Substitutions in a minibinder against a bacterial rhodanese domain-containing protein

A phenylalanine on one of the target's helices lay within reach of both binding helices of the starting design. The target was a bacterial rhodanese domain-containing protein, and the design a 67-residue minibinder. All structures and binding outcomes described here were estimated by computation, and none was measured.

Target sequence: MTQIGIIDANDFVSVLKENSNLNILDIRTAIEFENLSLDYPVTHTPLHEINVKEHPKTDKETYILCKAGPRAFKLAEALATNGHENLIVIDGGMISCKSCGAAVKESNTPAPMEEIMQAVQSSFQKFMMDNS

Starting binder: QNEVDILFELIDILFPQLDENSEAYKALVELYRAVRDAVRKFKHKGNKFELRFFFKIFMLIIRKFFD

In silico complex, binder last:
Amino acid sequence: MTQIGIIDANDFVSVLKENSNLNILDIRTAIEFENLSLDYPVTHTPLHEINVKEHPKTDKETYILCKAGPRAFKLAEALATNGHENLIVIDGGMISCKSCGAAVKESNTPAPMEEIMQAVQSSFQKFMMDNS
Amino acid sequence: QNEVDILFELIDILFPQLDENSEAYKALVELYRAVRDAVRKFKHKGNKFELRFFFKIFMLIIRKFFD
Repeated sequence: MTQIGIIDANDFVSVLKENSNLNILDIRTAIEFENLSLDYPVTHTPLHEINVKEHPKTDKETYILCKAGPRAFKLAEALATNGHENLIVIDGGMISCKSCGAAVKESNTPAPMEEIMQAVQSSFQKFMMDNS
Repeated sequence: QNEVDILFELIDILFPQLDENSEAYKALVELYRAVRDAVRKFKHKGNKFELRFFFKIFMLIIRKFFD
């Protein structure tokens, strides 16, 4: 059985500061990414754009980032079921990374909350529909 | 399974309307962590009893902080 790793946000922020080439997959919606993102190179692929069966496998650790944790864990679970290894979920997500002192890019004009809620719901539902 | 997915979705769509320092946000994060840890521990065996318990806790959080 493939095990999913979990890293505390404070530990993850320490790893970021010590390493310049981490493989970070940010799965948040475009609206969320535009409002707030790590000031660090990431692969940004919204959850609803991921097809688990077609997602490339790697031997390199993959740090999965969402807002607070639930989407990242769900993706990690689906990938692990499809034979992916070296998956690490960032506990507390983007919100905790910022609180723990990660460098961020932040919009001065964030999108409205209702638009974000709808985008998150649609993204989650599409992923479940496509990868159940 | 479907019940876990539904619970995660319900939790996750509430986060945008909550201040991350609020009691409601913290309660939902703790519920997510409890469900996540249960899924990691018992995934291949399934535990329907725990899922009903988690939904009950979710409803209690909703009643306390949203109505």

That phenylalanine, target Phe73, adjoined Gly69 and Pro70, with the charged Arg71, Lys74 and Asp91 around the patch. The binder's first helix also met a largely nonpolar stretch from target Met113 to Met128. Each candidate was built from the best design so far, the incumbent, and compared with it. Substituted residues are always the binder's, and the partners they touch are the target's.

1. Phe8Leu, Asp12Glu, Ile13Tyr and Phe15Gln altered the first helix. Phe8 had touched target Pro70, Phe73 and Phe124, Asp12 had paired with Arg71, Ile13 had met Gln121, and Phe15 had covered Lys67, Ala68 and Pro70. Predicted affinity fell, and the starting design remained the incumbent. The binder adopted a different pose, in which Leu8 and Gln15 lacked stable partners, Glu12 lost the salt bridge, and Tyr13 hydrogen-bonded to target Glu32. Removing both rings around Pro70 may have loosened the helix's hold.

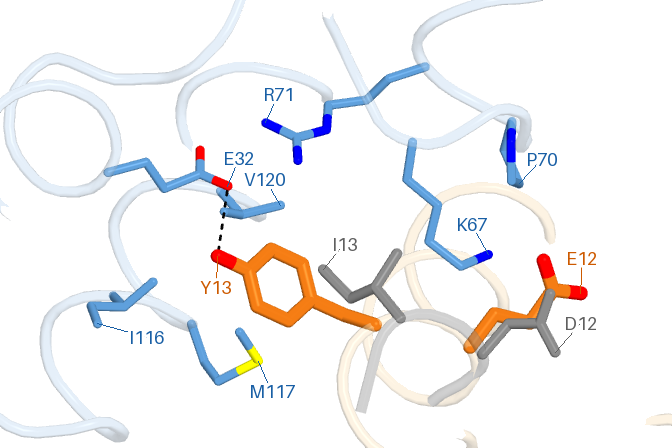
Ile13Tyr and Asp12Glu near target Glu32, Pro70 and Met117, with the old binder laid onto the new pose (old side chains gray, new ones orange, target residues blue). Each close-up shows one of several predicted models, with close polar atoms joined by dashes; the discussion ignores those that don't recur across predictions.

2. The next candidate combined Glu9Ala, Glu20Lys, Tyr32Ala and Lys43Glu. Glu9 had hydrogen-bonded to target Gln125, Glu20 had touched Ile95, and Tyr32 had lain against Gly69, Pro70 and Phe73, while Lys43 had no regular partner. It scored far below the incumbent. No reliable pose emerged, so the cause was uncertain, although alanine could hardly have covered the surface left by the tyrosine ring.

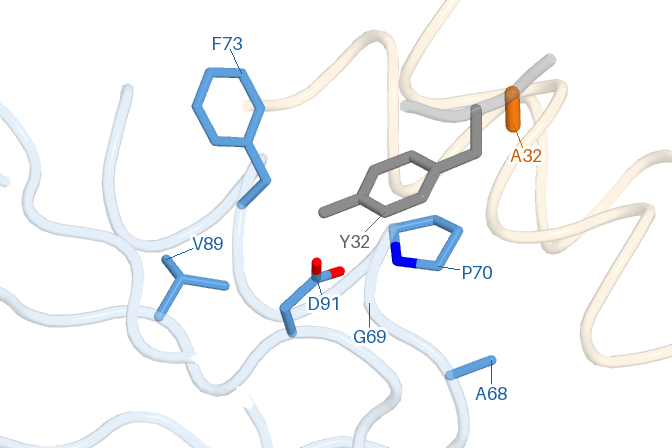
Tyr32Ala laid onto the earlier pose, beside target Gly69, Pro70 and Phe73.

3. Ile13Asp, Pro16Val and Arg40Leu were introduced together. Ile13 had rested on target Gln121 and Pro16 on Ile116 and Met117, while Arg40 had touched Ile6 and Phe73 and hydrogen-bonded to the Ile4 backbone. The set was predicted to improve binding and became the incumbent. Asp13 accepted a hydrogen bond from Gln121, Val16 met Met117 and Val120, and Leu40 lay against Phe73. Elsewhere, binder Phe8 exchanged Pro70 and Phe124 for Lys74, and Asp12 reached Phe124. Matching polar with polar and nonpolar with nonpolar plausibly helped, but the individual contributions could not be separated.

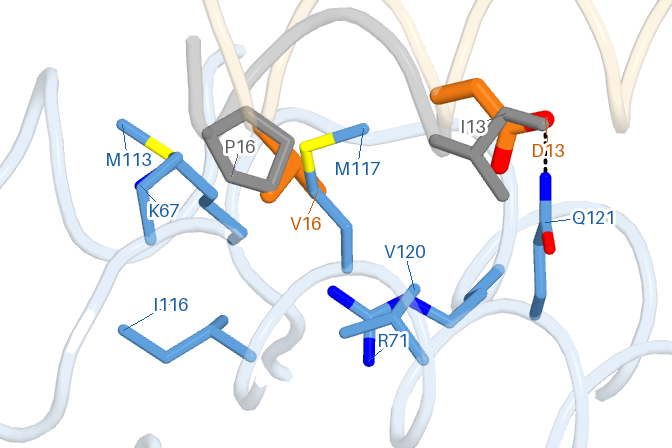
Pro16Val and Ile13Asp opposite target Met117, Val120 and Gln121.

4. Val4Ser, Glu9Met, Tyr32Phe and Val39Ala followed. Val4 had no consistent partner, Glu9 lay against target Phe124, Tyr32 covered Gly69 and Pro70 with a hydrogen bond to the Gly69 backbone, and Val39 touched Phe73. Predicted affinity rose, and all four were carried into the new incumbent. Met9 spanned Phe124 and Gln125, Phe32 kept the ring's contacts, Ala39 still met Phe73, and Ser4 stayed clear of the target. Methionine probably suited the aromatic Phe124 better than a carboxylate had, and the tyrosine's hydrogen bond appeared dispensable in this combination.

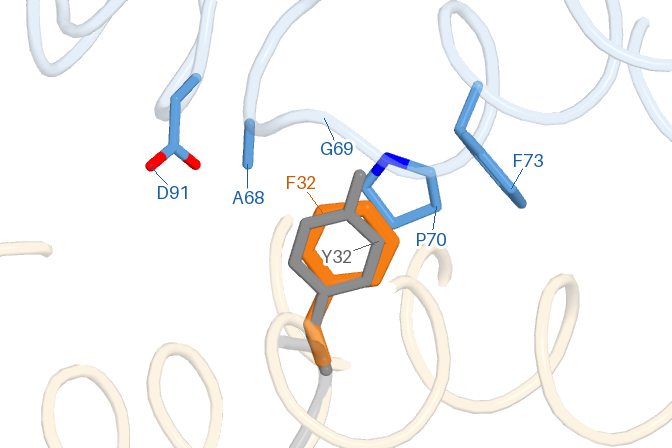
Tyr32Phe beside target Gly69, Pro70 and Phe73.

5. Phe32Met, Arg36Trp and Leu40Phe reshaped the second helix. Phe32 had covered target Gly69 and Pro70, Arg36 had lain along Ile6 and Phe73 while pairing with Asp91, and Leu40 had touched Ile4 and Phe73. The combination was computed to be strongly unfavorable, and the binder could not be placed with confidence. Tryptophan offered nonpolar surface but no charge for Asp91, and the two new rings may have crowded Phe73.

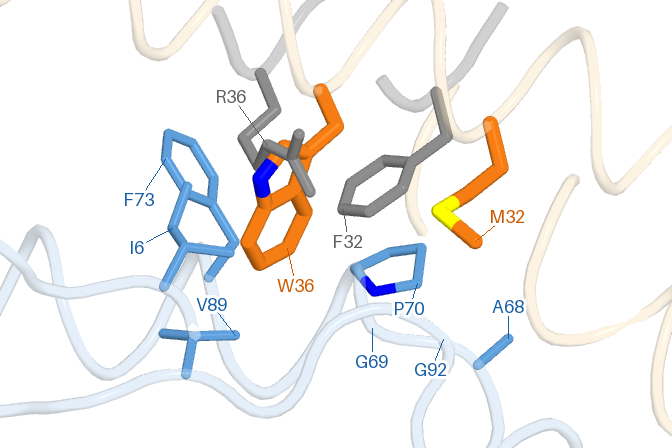
Arg36Trp and Phe32Met near target Ile6, Pro70 and Phe73.

6. Tyr25Phe, Leu40Ala and Lys43Val each trimmed a side chain. Tyr25 had grazed target Ala68 and Ile95, Leu40 had met Ile4 and Phe73, and Lys43, in a loop, now touched Met1. By the model, this candidate was much less likely to bind. Its placement was uncertain, but alanine at 40 would presumably have left the nonpolar surface of Ile4 and Phe73 less covered.

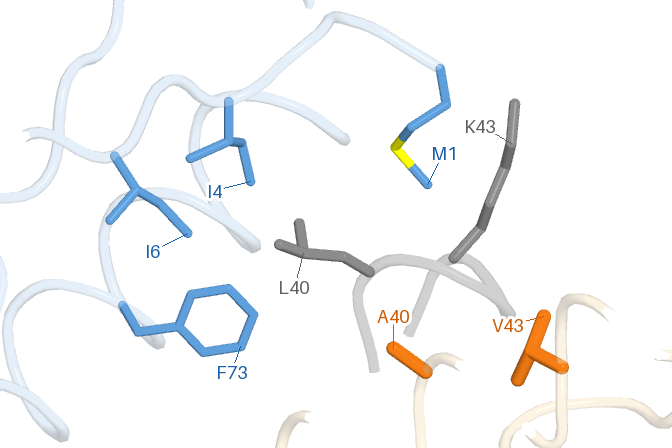
Leu40Ala and Lys43Val laid onto the earlier pose, near target Met1, Ile4 and Phe73.

7. Met9Thr accompanied Asp12Glu and Asp13Glu. Met9 had lain on target Phe124 and Gln125, Asp12 had formed a salt bridge with Arg71, and Asp13 a hydrogen bond with Gln121. The candidate scored below the incumbent. Thr9 only brushed Phe124 and Met128, and Glu13 touched Gln121 without the hydrogen bond, whereas Glu12 kept the salt bridge and added Val120. The contacts thus pointed to positions 9 and 13, where side-chain length seemed to matter.

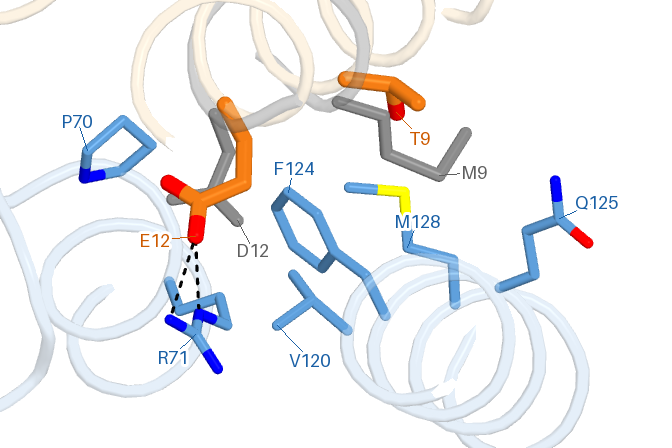
Asp12Glu and Met9Thr near target Arg71, Phe124 and Met128.

8. Met9Leu, Glu20Pro and Arg36Gly replaced the residues facing, respectively, target Phe124 and Gln125, Ile95, and the group of Ile6, Phe73 and Asp91. Predicted affinity fell sharply, and no dependable pose was found. Glycine was the most obvious suspect, since it removed both the arginine's packing and its salt bridge, and also tends to destabilize helices.

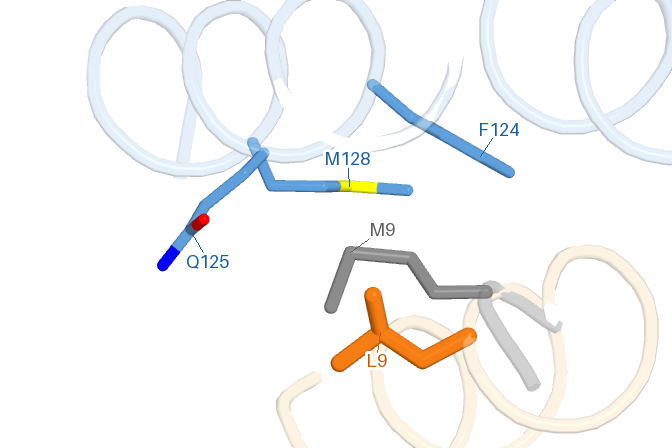
Met9Leu laid onto the earlier pose, beside target Phe124, Gln125 and Met128.

9. Glu20Pro was next combined with Ala39Ser, Lys43Arg and Ile62Val. Glu20 had touched target Ile95, Ala39 Phe73 and Lys43 Met1, while Ile62, on the third helix, had no lasting target contact. Predicted affinity was essentially unchanged, and the incumbent was retained. Pro20 still met Ile95, Ser39 added a hydrogen bond to Glu77, Arg43 grazed Glu77, Ala80 and Thr81, and binder Phe32 reached Phe73. The new hydrogen bond brought no evident net gain, perhaps because it only replaced bonds to water. Proline at 20 now seemed an unlikely explanation for candidate 8.

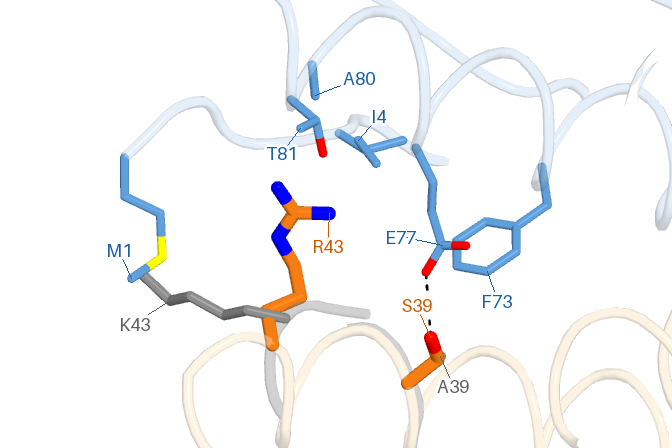
Lys43Arg and Ala39Ser near target Phe73, Glu77 and Thr81.

10. Phe8Thr and Arg36His joined Asp12Glu and Asp13Glu. Phe8 had lain against target Phe73 and Lys74, Arg36 had linked Phe73 with Asp91, and the aspartates had engaged Arg71 and Gln121. These substitutions were predicted to impair binding severely, and left the pose unresolved. Both glutamates had appeared in the milder decline of candidate 7, which suggested an added cost from losing Phe8, Arg36 or both.

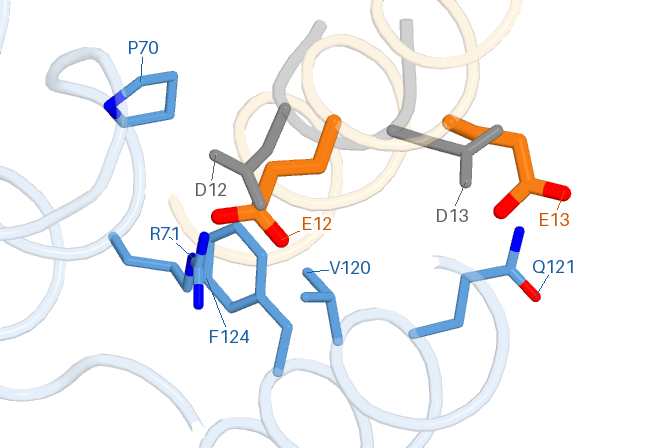
Asp12Glu and Asp13Glu laid onto the earlier pose, facing target Arg71, Gln121 and Phe124.

11. Met9Phe, Phe15Asp and Lys43Arg were made together. Met9 had touched target Phe124 and Gln125, Phe15 had covered Ala68 and Pro70, and Lys43 had met Met1. The result was computed to be markedly unfavorable. Phe9 nevertheless spread across Gln121, Phe124, Gln125 and Met128, and Arg43 hydrogen-bonded to Thr81. Asp15 made only a backbone hydrogen bond with Lys67, binder Asp13 lost its packing on Gln121, and binder Asp5 came near the like-charged Glu77. Uncovering Ala68 and Pro70 may have outweighed the new contacts, or the ring at 9 may have displaced the helix.

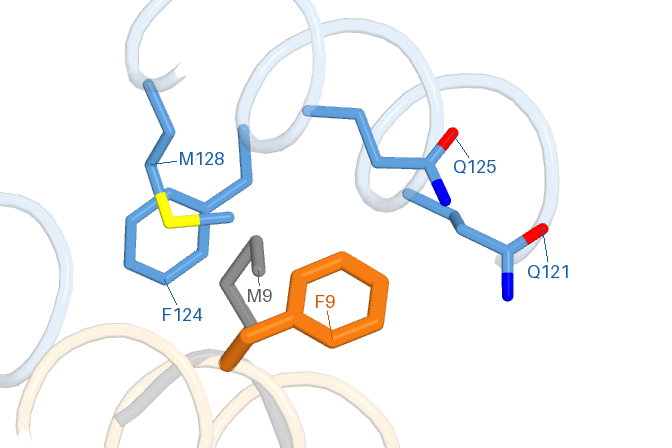
Met9Phe among target Gln121, Phe124, Gln125 and Met128.

12. Phe15Gln, Phe32Lys and Arg33His replaced the two rings beside target Pro70 and an arginine paired with Asp91. The candidate scored far below the incumbent. The binder moved to another pose, where none of the new residues held a stable contact. Polar side chains were probably poor partners for the Ala68 to Pro70 surface, and the shorter, mostly neutral histidine a weak replacement in a salt bridge.

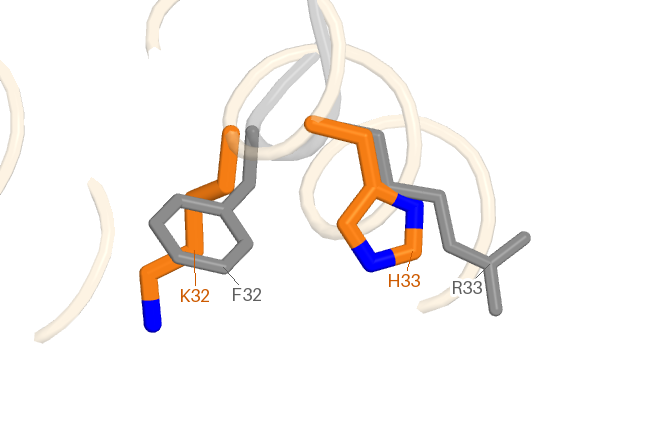
Phe32Lys and Arg33His, with the old binder laid onto the new pose and no target residue close enough to be drawn.

13. Gln17Glu, Tyr25Ile and Arg36Leu came next. Gln17 had touched target Met117, Tyr25 had skimmed Ala68 and Ile95, and Arg36 had engaged Ile6, Phe73 and Asp91. Binding became far less likely, by the model, and no trustworthy pose remained. Leucine could mimic part of the arginine's hydrocarbon stem but not its charge, again implicating the Asp91 pairing, although a new charge beside Met117 might also have contributed.

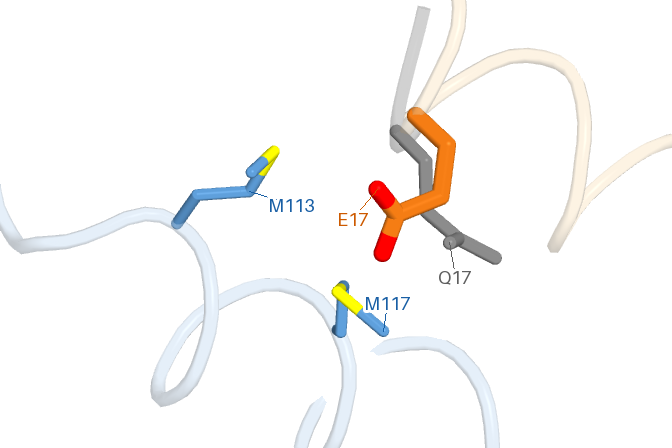
Gln17Glu laid onto the earlier pose, near target Met113 and Met117.

14. Asp5Ala, Phe32Met, Leu40Met and Lys43Leu affected both binding helices and a loop. Asp5 had paired with target Lys74 and touched Met128, Phe32 had covered Gly69 and Pro70, Leu40 had met Ile4 and Phe73, and Lys43 had reached Met1. A steep fall in predicted affinity followed, with no convincing placement. Alanine could not form the salt bridge, and flexible methionine, as in candidate 5, may have fitted Gly69 and Pro70 less well than a flat ring.

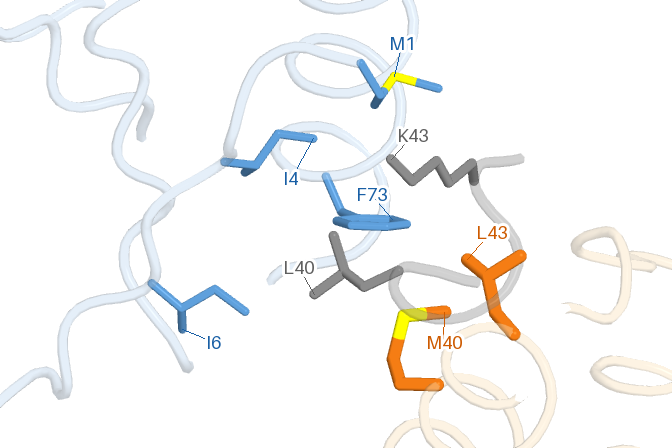
Leu40Met and Lys43Leu laid onto the earlier pose, near target Met1, Ile4 and Phe73.

15. Phe8Leu, Arg33Glu, Arg36Phe and His44Asn were combined. Phe8 had touched target Phe73 and Lys74, both arginines had paired with Asp91, and His44 had grazed Met1. The set was predicted to impair binding greatly, and the pose was indeterminate. Asp91 would have lost both positive partners and faced a carboxylate instead, a likely source of repulsion.

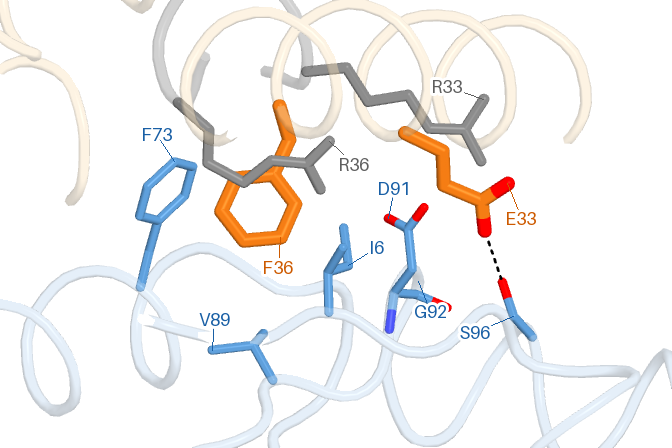
Arg36Phe and Arg33Glu near target Ile6, Phe73 and Asp91.

16. Phe8Leu and Arg33Glu were also tried with Val16Ala. The original residues had met, respectively, target Phe73 and Lys74, Asp91, and Met117 and Val120. This candidate scored well below the incumbent, a large loss, and yielded no credible pose. Keeping Arg36 was therefore insufficient, though the charge reversal could not be distinguished from the reduced packing at 8 and 16.

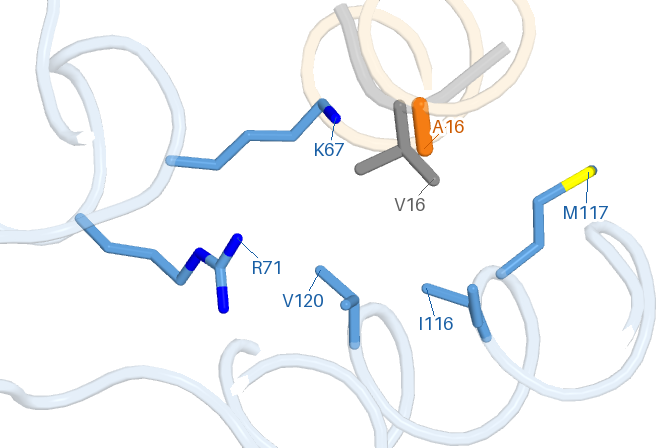
Val16Ala laid onto the earlier pose, near target Ile116, Met117 and Val120.

Candidate 4 was the best design overall, with a confidently modelled interface and a higher predicted affinity than the start. It carried Val4Ser, Glu9Met, Ile13Asp, Pro16Val, Tyr32Phe, Val39Ala and Arg40Leu.

Final binder: QNESDILFMLIDDLFVQLDENSEAYKALVELFRAVRDAALKFKHKGNKFELRFFFKIFMLIIRKFFD

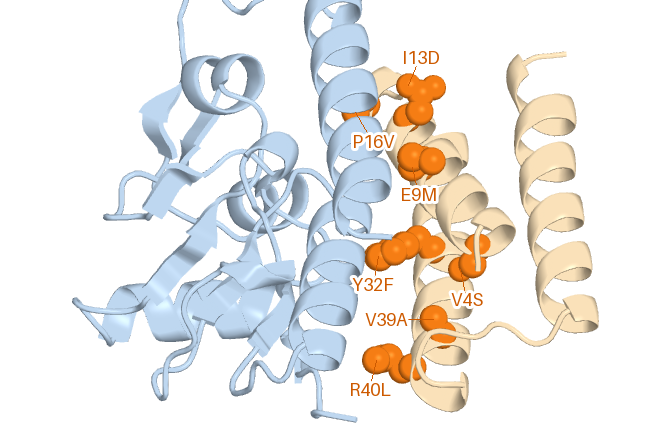
The final complex, with the target pale blue, the binder pale orange and the side chains that differ from the start as orange spheres.

Because substitutions always came in groups, preferences at single positions remained inferences. The predictions favored aromatic rings at binder positions 8, 15 and 32, covering target Phe73, Pro70 and their neighbors, and arginines at 33 and 36 facing Asp91. They also favored aspartates at 5, 12 and 13 for Lys74, Arg71 and Gln121. Nonpolar contacts completed the preferred interface, with methionine at 9 against Phe124, valine at 16 against Met117 and Val120, and a small residue at 39 and leucine at 40 against Phe73. Loop positions 20 and 43 tolerated some change. The changes to avoid, by the model, were replacing the rings with small, flexible or polar side chains, removing or reversing the positive charge opposite Asp91, and adding bulk at the expense of an existing polar pairing.